A tyrosine on a helix of the target, an anti-anti-sigma factor from Planctomicrobium piriforme, offers a binder both a ring to pack against and a hydroxyl for hydrogen bonding. The binder here is a nanobody. All structures and binding effects that follow are predictions, and nothing has been measured.

Target sequence, possibly one domain of the protein: MTGMQSSFFEVQQHGDVALLVLTPDRMTEEENLEQLDRDWVALTDTYQIRHIVLDLSAVQYMTSAAIAKLIALHRRLVRNEGQLVLCSLQPEVTGTLATSHLLSYFKVAGTPAEALALYA

Starting nanobody, numbered sequentially along the chain: QVQLVESGGGLVQAGASLRLSCAASGSDFNSVIAILGWYRQAPGKQRELVAAIYTFTGKINYADSVKGRFTISRDRAKNMVYLQMNSLKPEDTAVYYCNFNRFRPGEIYDSWGQGTQVTVSS

That tyrosine, Tyr47, is initially surrounded by the binder's Ile33 and Ile35 in CDR1, Tyr54 in CDR2, and Asn101, Arg102 and Phe103 in CDR3. Each mutant is compared with the baseline, the best nanobody so far.

A34S, in CDR1, is about as likely to bind as the starting design, by the model. Alanine and serine both only graze target Tyr47, so the added hydroxyl appears to have little to do. The binder's Glu107 also loses contact with target Met4. The baseline stays.

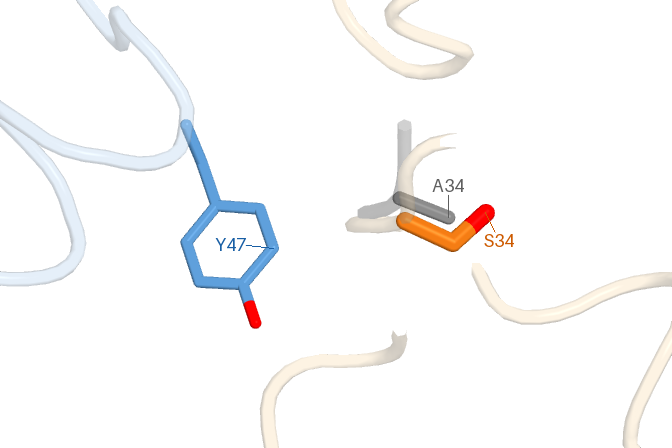
A34S beside target Tyr47, with the old side chain gray, the new one orange and target residues blue. The close-ups each come from a single predicted structure, whose polar contacts are dashed; a bond that most other predictions lack is treated as absent in the text.

With A34S+T57I+I108T, the model makes binding more likely. In CDR2, Thr57 only brushes target Gln48, whereas the larger, nonpolar isoleucine packs against it. In CDR3, Thr108 gives up a faint contact with target Tyr47, and Glu107 again leaves target Met4. Since A34S alone changes little, Ile57 is a plausible source of the gain, though it is not separated from Thr108. All three replacements enter the baseline.

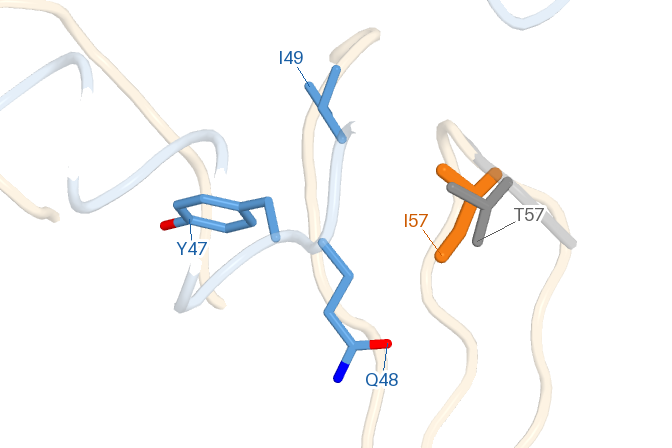
T57I with target Tyr47, Gln48 and Ile49.

T55I is far less likely to bind, by the model, which finds no reliable docking arrangement. Thr55 has no stable contact with the target, so contacts do not explain the loss. Its hydroxyl may help shape CDR2, and it is retained.

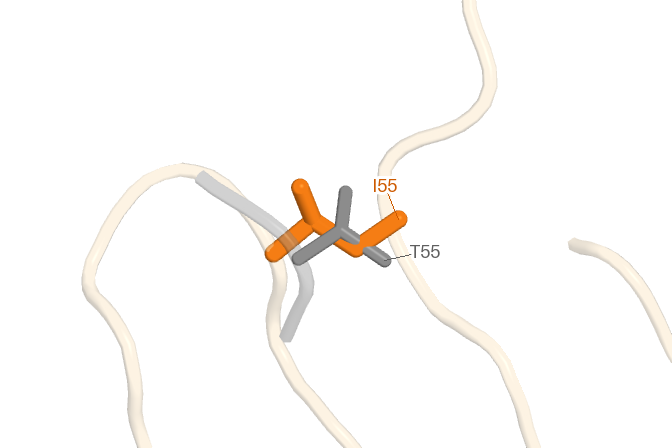
T55I placed on the baseline pose, with no target residue near enough to draw.

Y54N lowers the predicted likelihood of binding. The CDR2 tyrosine packs against target Gln48, while asparagine instead hydrogen-bonds to the backbone of target Tyr47. That bond apparently cannot make up for the broad surface of a ring, so Tyr54 stays.

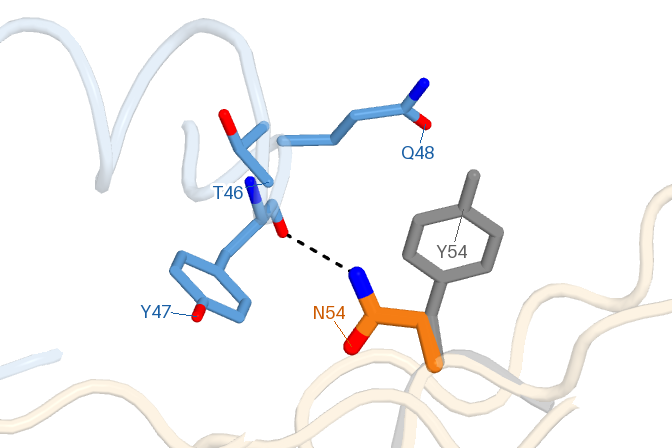
Y54N near target Thr46, Tyr47 and Gln48.

For F56K+I57V+G106S, binding is much less likely in the model, and the nanobody's placement becomes uncertain. In the baseline, Phe56 of CDR2 lies against target Gln13, Asp16, Val17, Ala18 and Ile49, Ile57 meets target Gln48, and the backbone of Gly106 in CDR3 bonds to target Asp39. Lysine brings charge to a partly nonpolar patch, valine shortens a packing side chain, and serine may restrict the loop. Any could contribute, and none is kept.

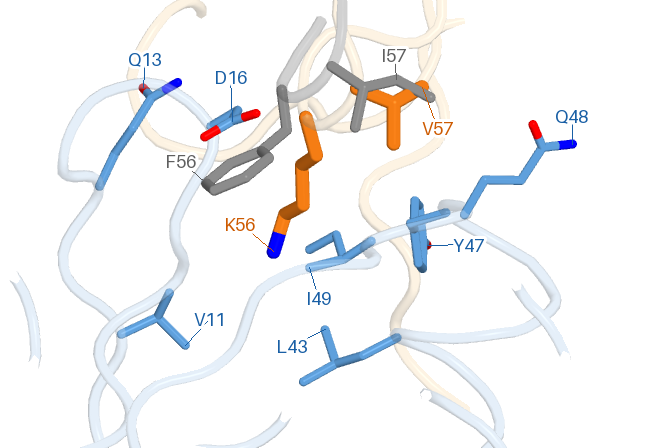
F56K and I57V on the baseline pose, with target Val11, Gln13, Asp16, Gln48 and Ile49.

The model rates F103N+P105H far less likely to bind and cannot dock it with confidence. In CDR3, Phe103 packs among target Phe9, Asp39, Ala42, Leu43 and Tyr47, while Pro105 rests on target Ser7 and Phe9. The polar replacements probably cover this largely hydrophobic surface poorly, and losing proline may loosen the loop. The baseline is unchanged.

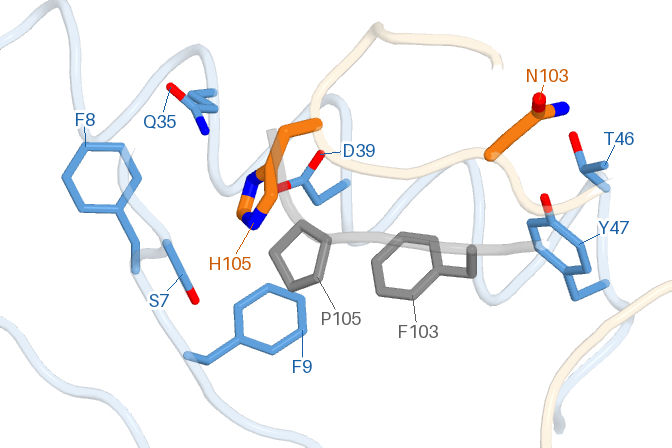
F103N and P105H on the baseline pose, near target Ser7, Phe9, Asp39 and Tyr47.

V32L is more likely to bind, by the model. Both valine and leucine pack against target Gln13 from CDR1, and the binder's neighboring Ile33 loses a contact with target Val11. No new partner explains the gain, although the longer leucine may fit the glutamine more closely. Leu32 joins the baseline.

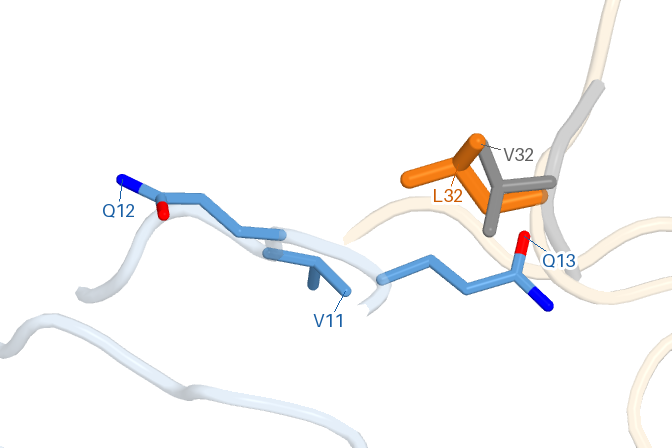
V32L beside target Val11, Gln12 and Gln13.

I35N+N101S+R102N sharply reduces the modelled chance of binding, leaving no dependable pose. All three original residues engage target Tyr47: Ile35 packs on it and on target Thr46, Asn101 packs and hydrogen-bonds, and Arg102 bonds through its backbone. A polar residue at 35 and a shorter one at 101 may dismantle this enclosure, but their effects cannot be separated. The mutant is dropped.

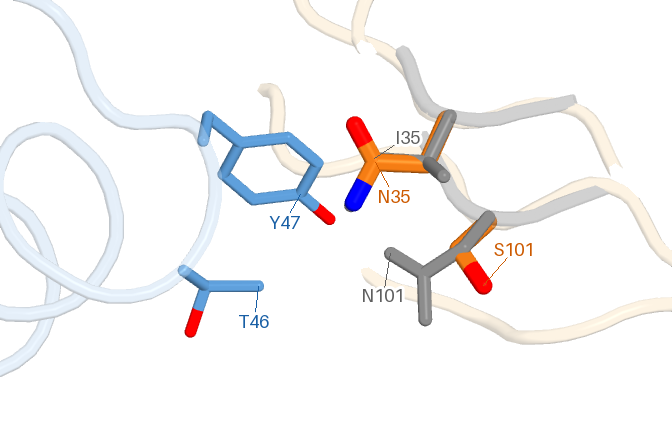
I35N and N101S on the baseline pose, around target Thr46 and Tyr47.

L32F+F103H+G106V is predicted to be much less likely to bind, and its position on the target is unresolved. Phenylalanine adds bulk where Leu32 meets target Gln13. Histidine keeps a ring at 103, but a smaller, more polar one, and branched valine may disturb the backbone that bonds to target Asp39. These remain possible causes, and the baseline stands.

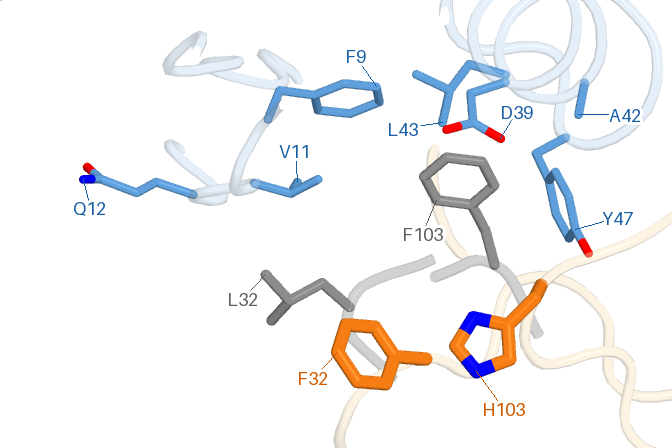
F103H and L32F on the baseline pose, with target Phe9, Val11, Asp39, Leu43 and Tyr47.

By the model, F56W is less likely to bind. Tryptophan keeps the phenylalanine's packing partners, reaches target Val11 and adds a hydrogen bond to the backbone of target Asp16. The contacts alone do not account for the decline, though the larger ring may sit less comfortably. Phe56 is retained.

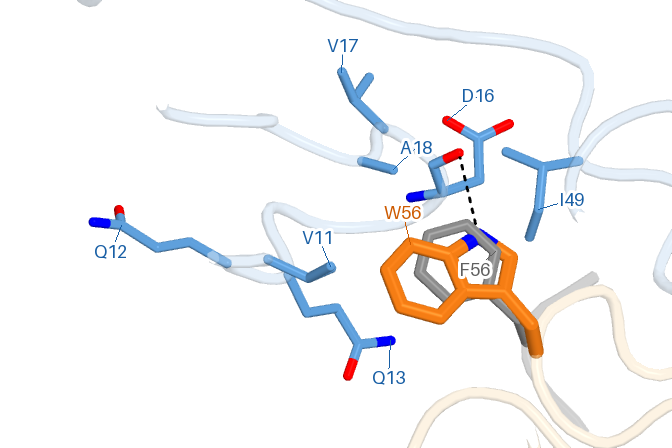
F56W among target Val11, Gln13, Asp16, Val17, Ala18 and Ile49.

I35L+N101I makes binding far less likely, according to the model, which settles on no convincing complex. Leucine changes the shape presented to target Thr46 and Tyr47, while isoleucine lacks the amide with which Asn101 bonds to that tyrosine. Hydrophobicity alone seems insufficient here, and both original residues stay.

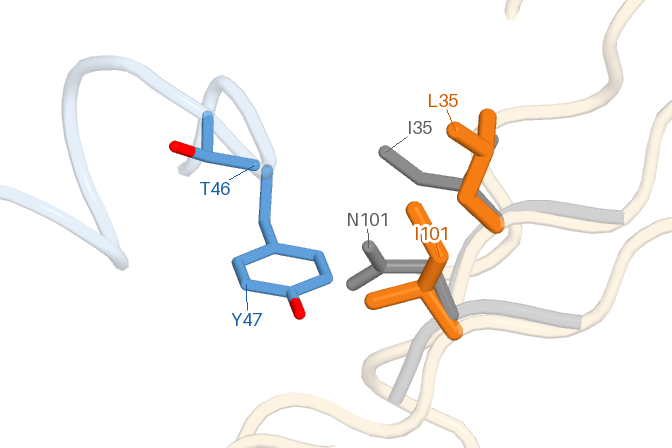
I35L and N101I on the baseline pose, beside target Thr46 and Tyr47.

R102Y+E107K raises the predicted likelihood of binding. Tyr102 preserves the backbone hydrogen bond to target Tyr47, an interaction that needs no particular side chain. Lys107 packs against target Gln5, where glutamate has no lasting contact, and the binder's Thr108 now packs on target Tyr47. CDR3 may be better seated, although neither replacement can be credited alone. Both pass into the baseline.

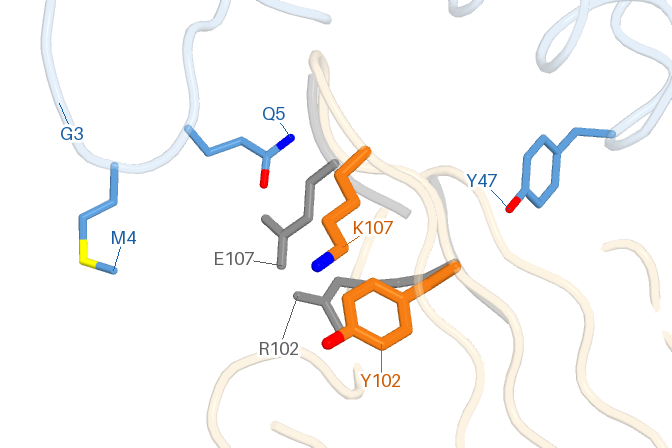
E107K and R102Y with target Met4, Gln5 and Tyr47.

The mutant F103L+P105A+G106L is far less likely to bind, by the model, and has no trustworthy docked structure. Leucine at 103 is nonpolar but lacks the flat ring, and alanine offers target Ser7 and Phe9 less surface than proline. The Gly106 backbone now bonds to target Gln5, Gln35 and Asp39, a close approach that leucine could obstruct. None is carried forward.

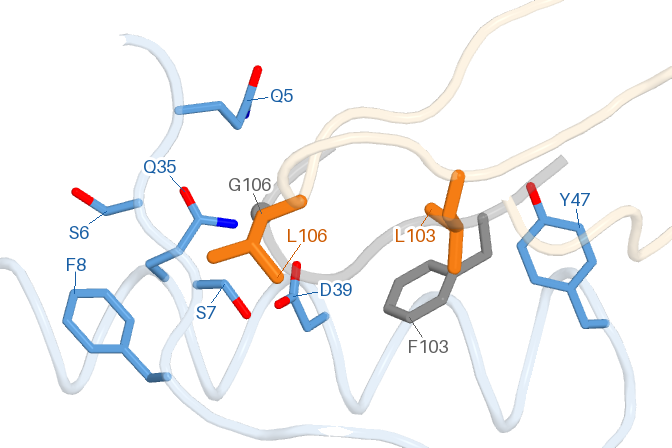
F103L and G106L on the baseline pose, near target Gln5, Gln35, Asp39 and Tyr47.

With F56N, binding is less likely in the model. Asparagine hydrogen-bonds to target Gln13 and the backbone of target Gly15 and still touches Asp16 and Ile49, but no longer covers Val17 and Ala18. The binder's Ile57 loses target Ile49, while its Ile33 regains target Val11. Together with the tryptophan result, this suggests that fit matters more here than added hydrogen bonds. Phe56 stays.

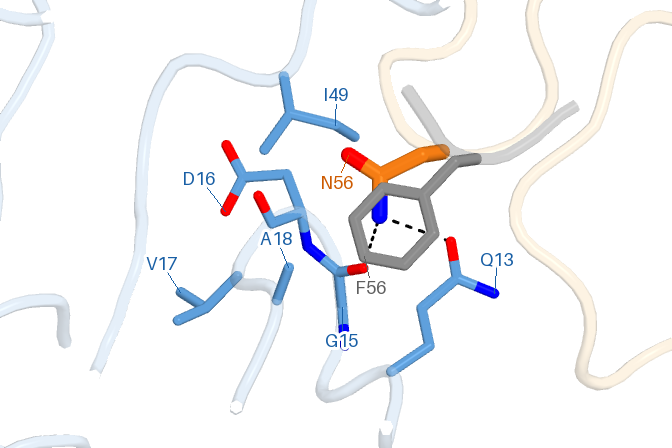
F56N with target Gln13, Gly15, Asp16, Val17, Ala18 and Ile49.

S34W+I57R+K59L greatly lowers the modelled likelihood of binding. Trp34 finds no steady partner. Arg57 forms a salt bridge with target Asp16 in place of packing on target Gln48 and Ile49, and Leu59 touches Gln48 without the lysine's hydrogen bond. The binder's Ile33 gains target Val11, but its Phe56, Phe103 and Gly106 each lose an interaction. The salt bridge seems unable to offset these losses, and the baseline holds.

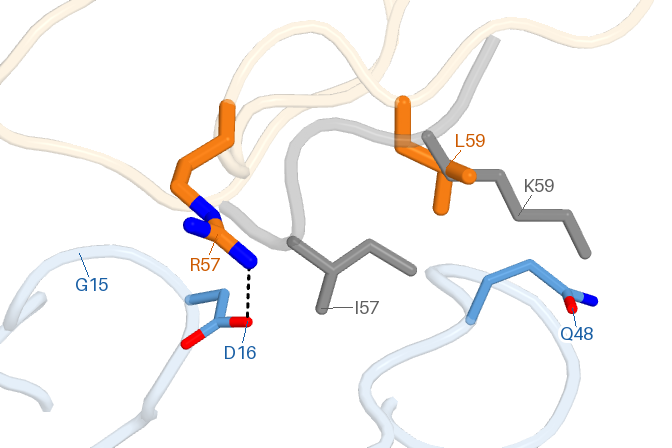
I57R and K59L near target Gly15, Asp16 and Gln48, with the baseline binder laid onto the new pose.

Y102E+F103M+Y109N is much less likely to bind, by the model. Glu102 loses the backbone bond to target Tyr47, and Met103 keeps target Asp39, Leu43 and Tyr47 but misses Phe9 and Ala42. Neither residue at 109 has a steady target contact. The binder's Ile35, Phe56 and Ile57 also shed contacts, suggesting that changes in CDR3 unsettle the other loops. The mutant is set aside.

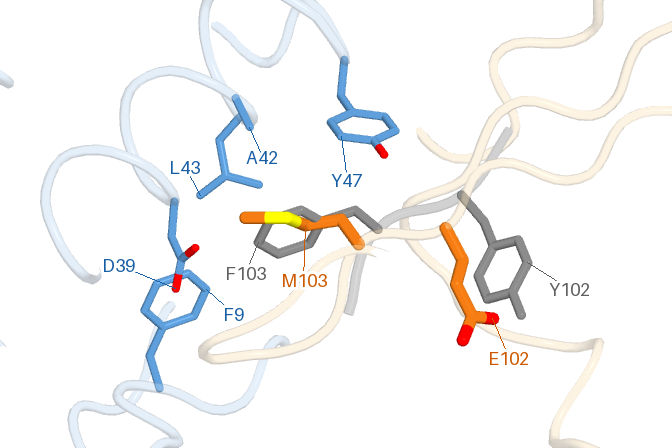
F103M and Y102E with target Phe9, Asp39, Ala42, Leu43 and Tyr47.

The best design overall carries V32L+A34S+T57I+R102Y+E107K+I108T. The model rates it far more likely to bind than the starting nanobody and is confident of its interface.

Final nanobody: QVQLVESGGGLVQAGASLRLSCAASGSDFNSLISILGWYRQAPGKQRELVAAIYTFIGKINYADSVKGRFTISRDRAKNMVYLQMNSLKPEDTAVYYCNFNYFRPGKTYDSWGQGTQVTVSS

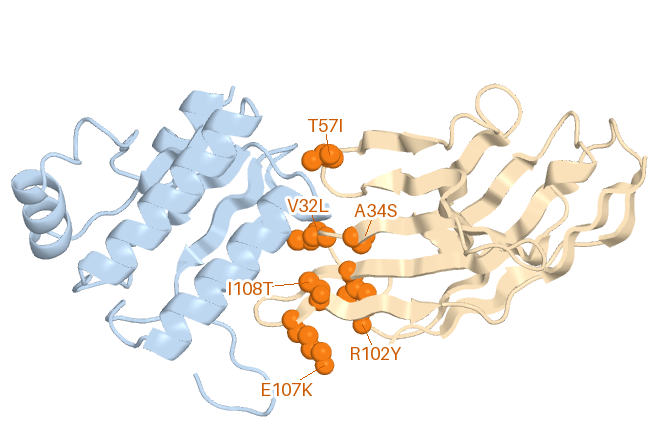
The final complex, with the target pale blue, the binder pale orange and side chains that differ from the start as orange spheres.

The predictions favor a binder that encloses target Tyr47 with nonpolar Ile33 and Ile35, aromatic Tyr54, the amide of Asn101 and the backbone at 102. They favor phenylalanine on either side: at 56 for the target patch around Val17, Ala18 and Ile49, and at 103 for that around Phe9, Ala42 and Leu43. Pro105 and Gly106 appear to hold CDR3 close to the target, although they and Phe103 are only replaced in combinations. At the edges, the best design uses leucine at 32, isoleucine at 57 and lysines at 59 and 107 against target glutamines. The predictions argue against trading packing for isolated polar bonds, enlarging the ring at 56, or assuming that a residue without target contacts, such as Thr55, is free to change.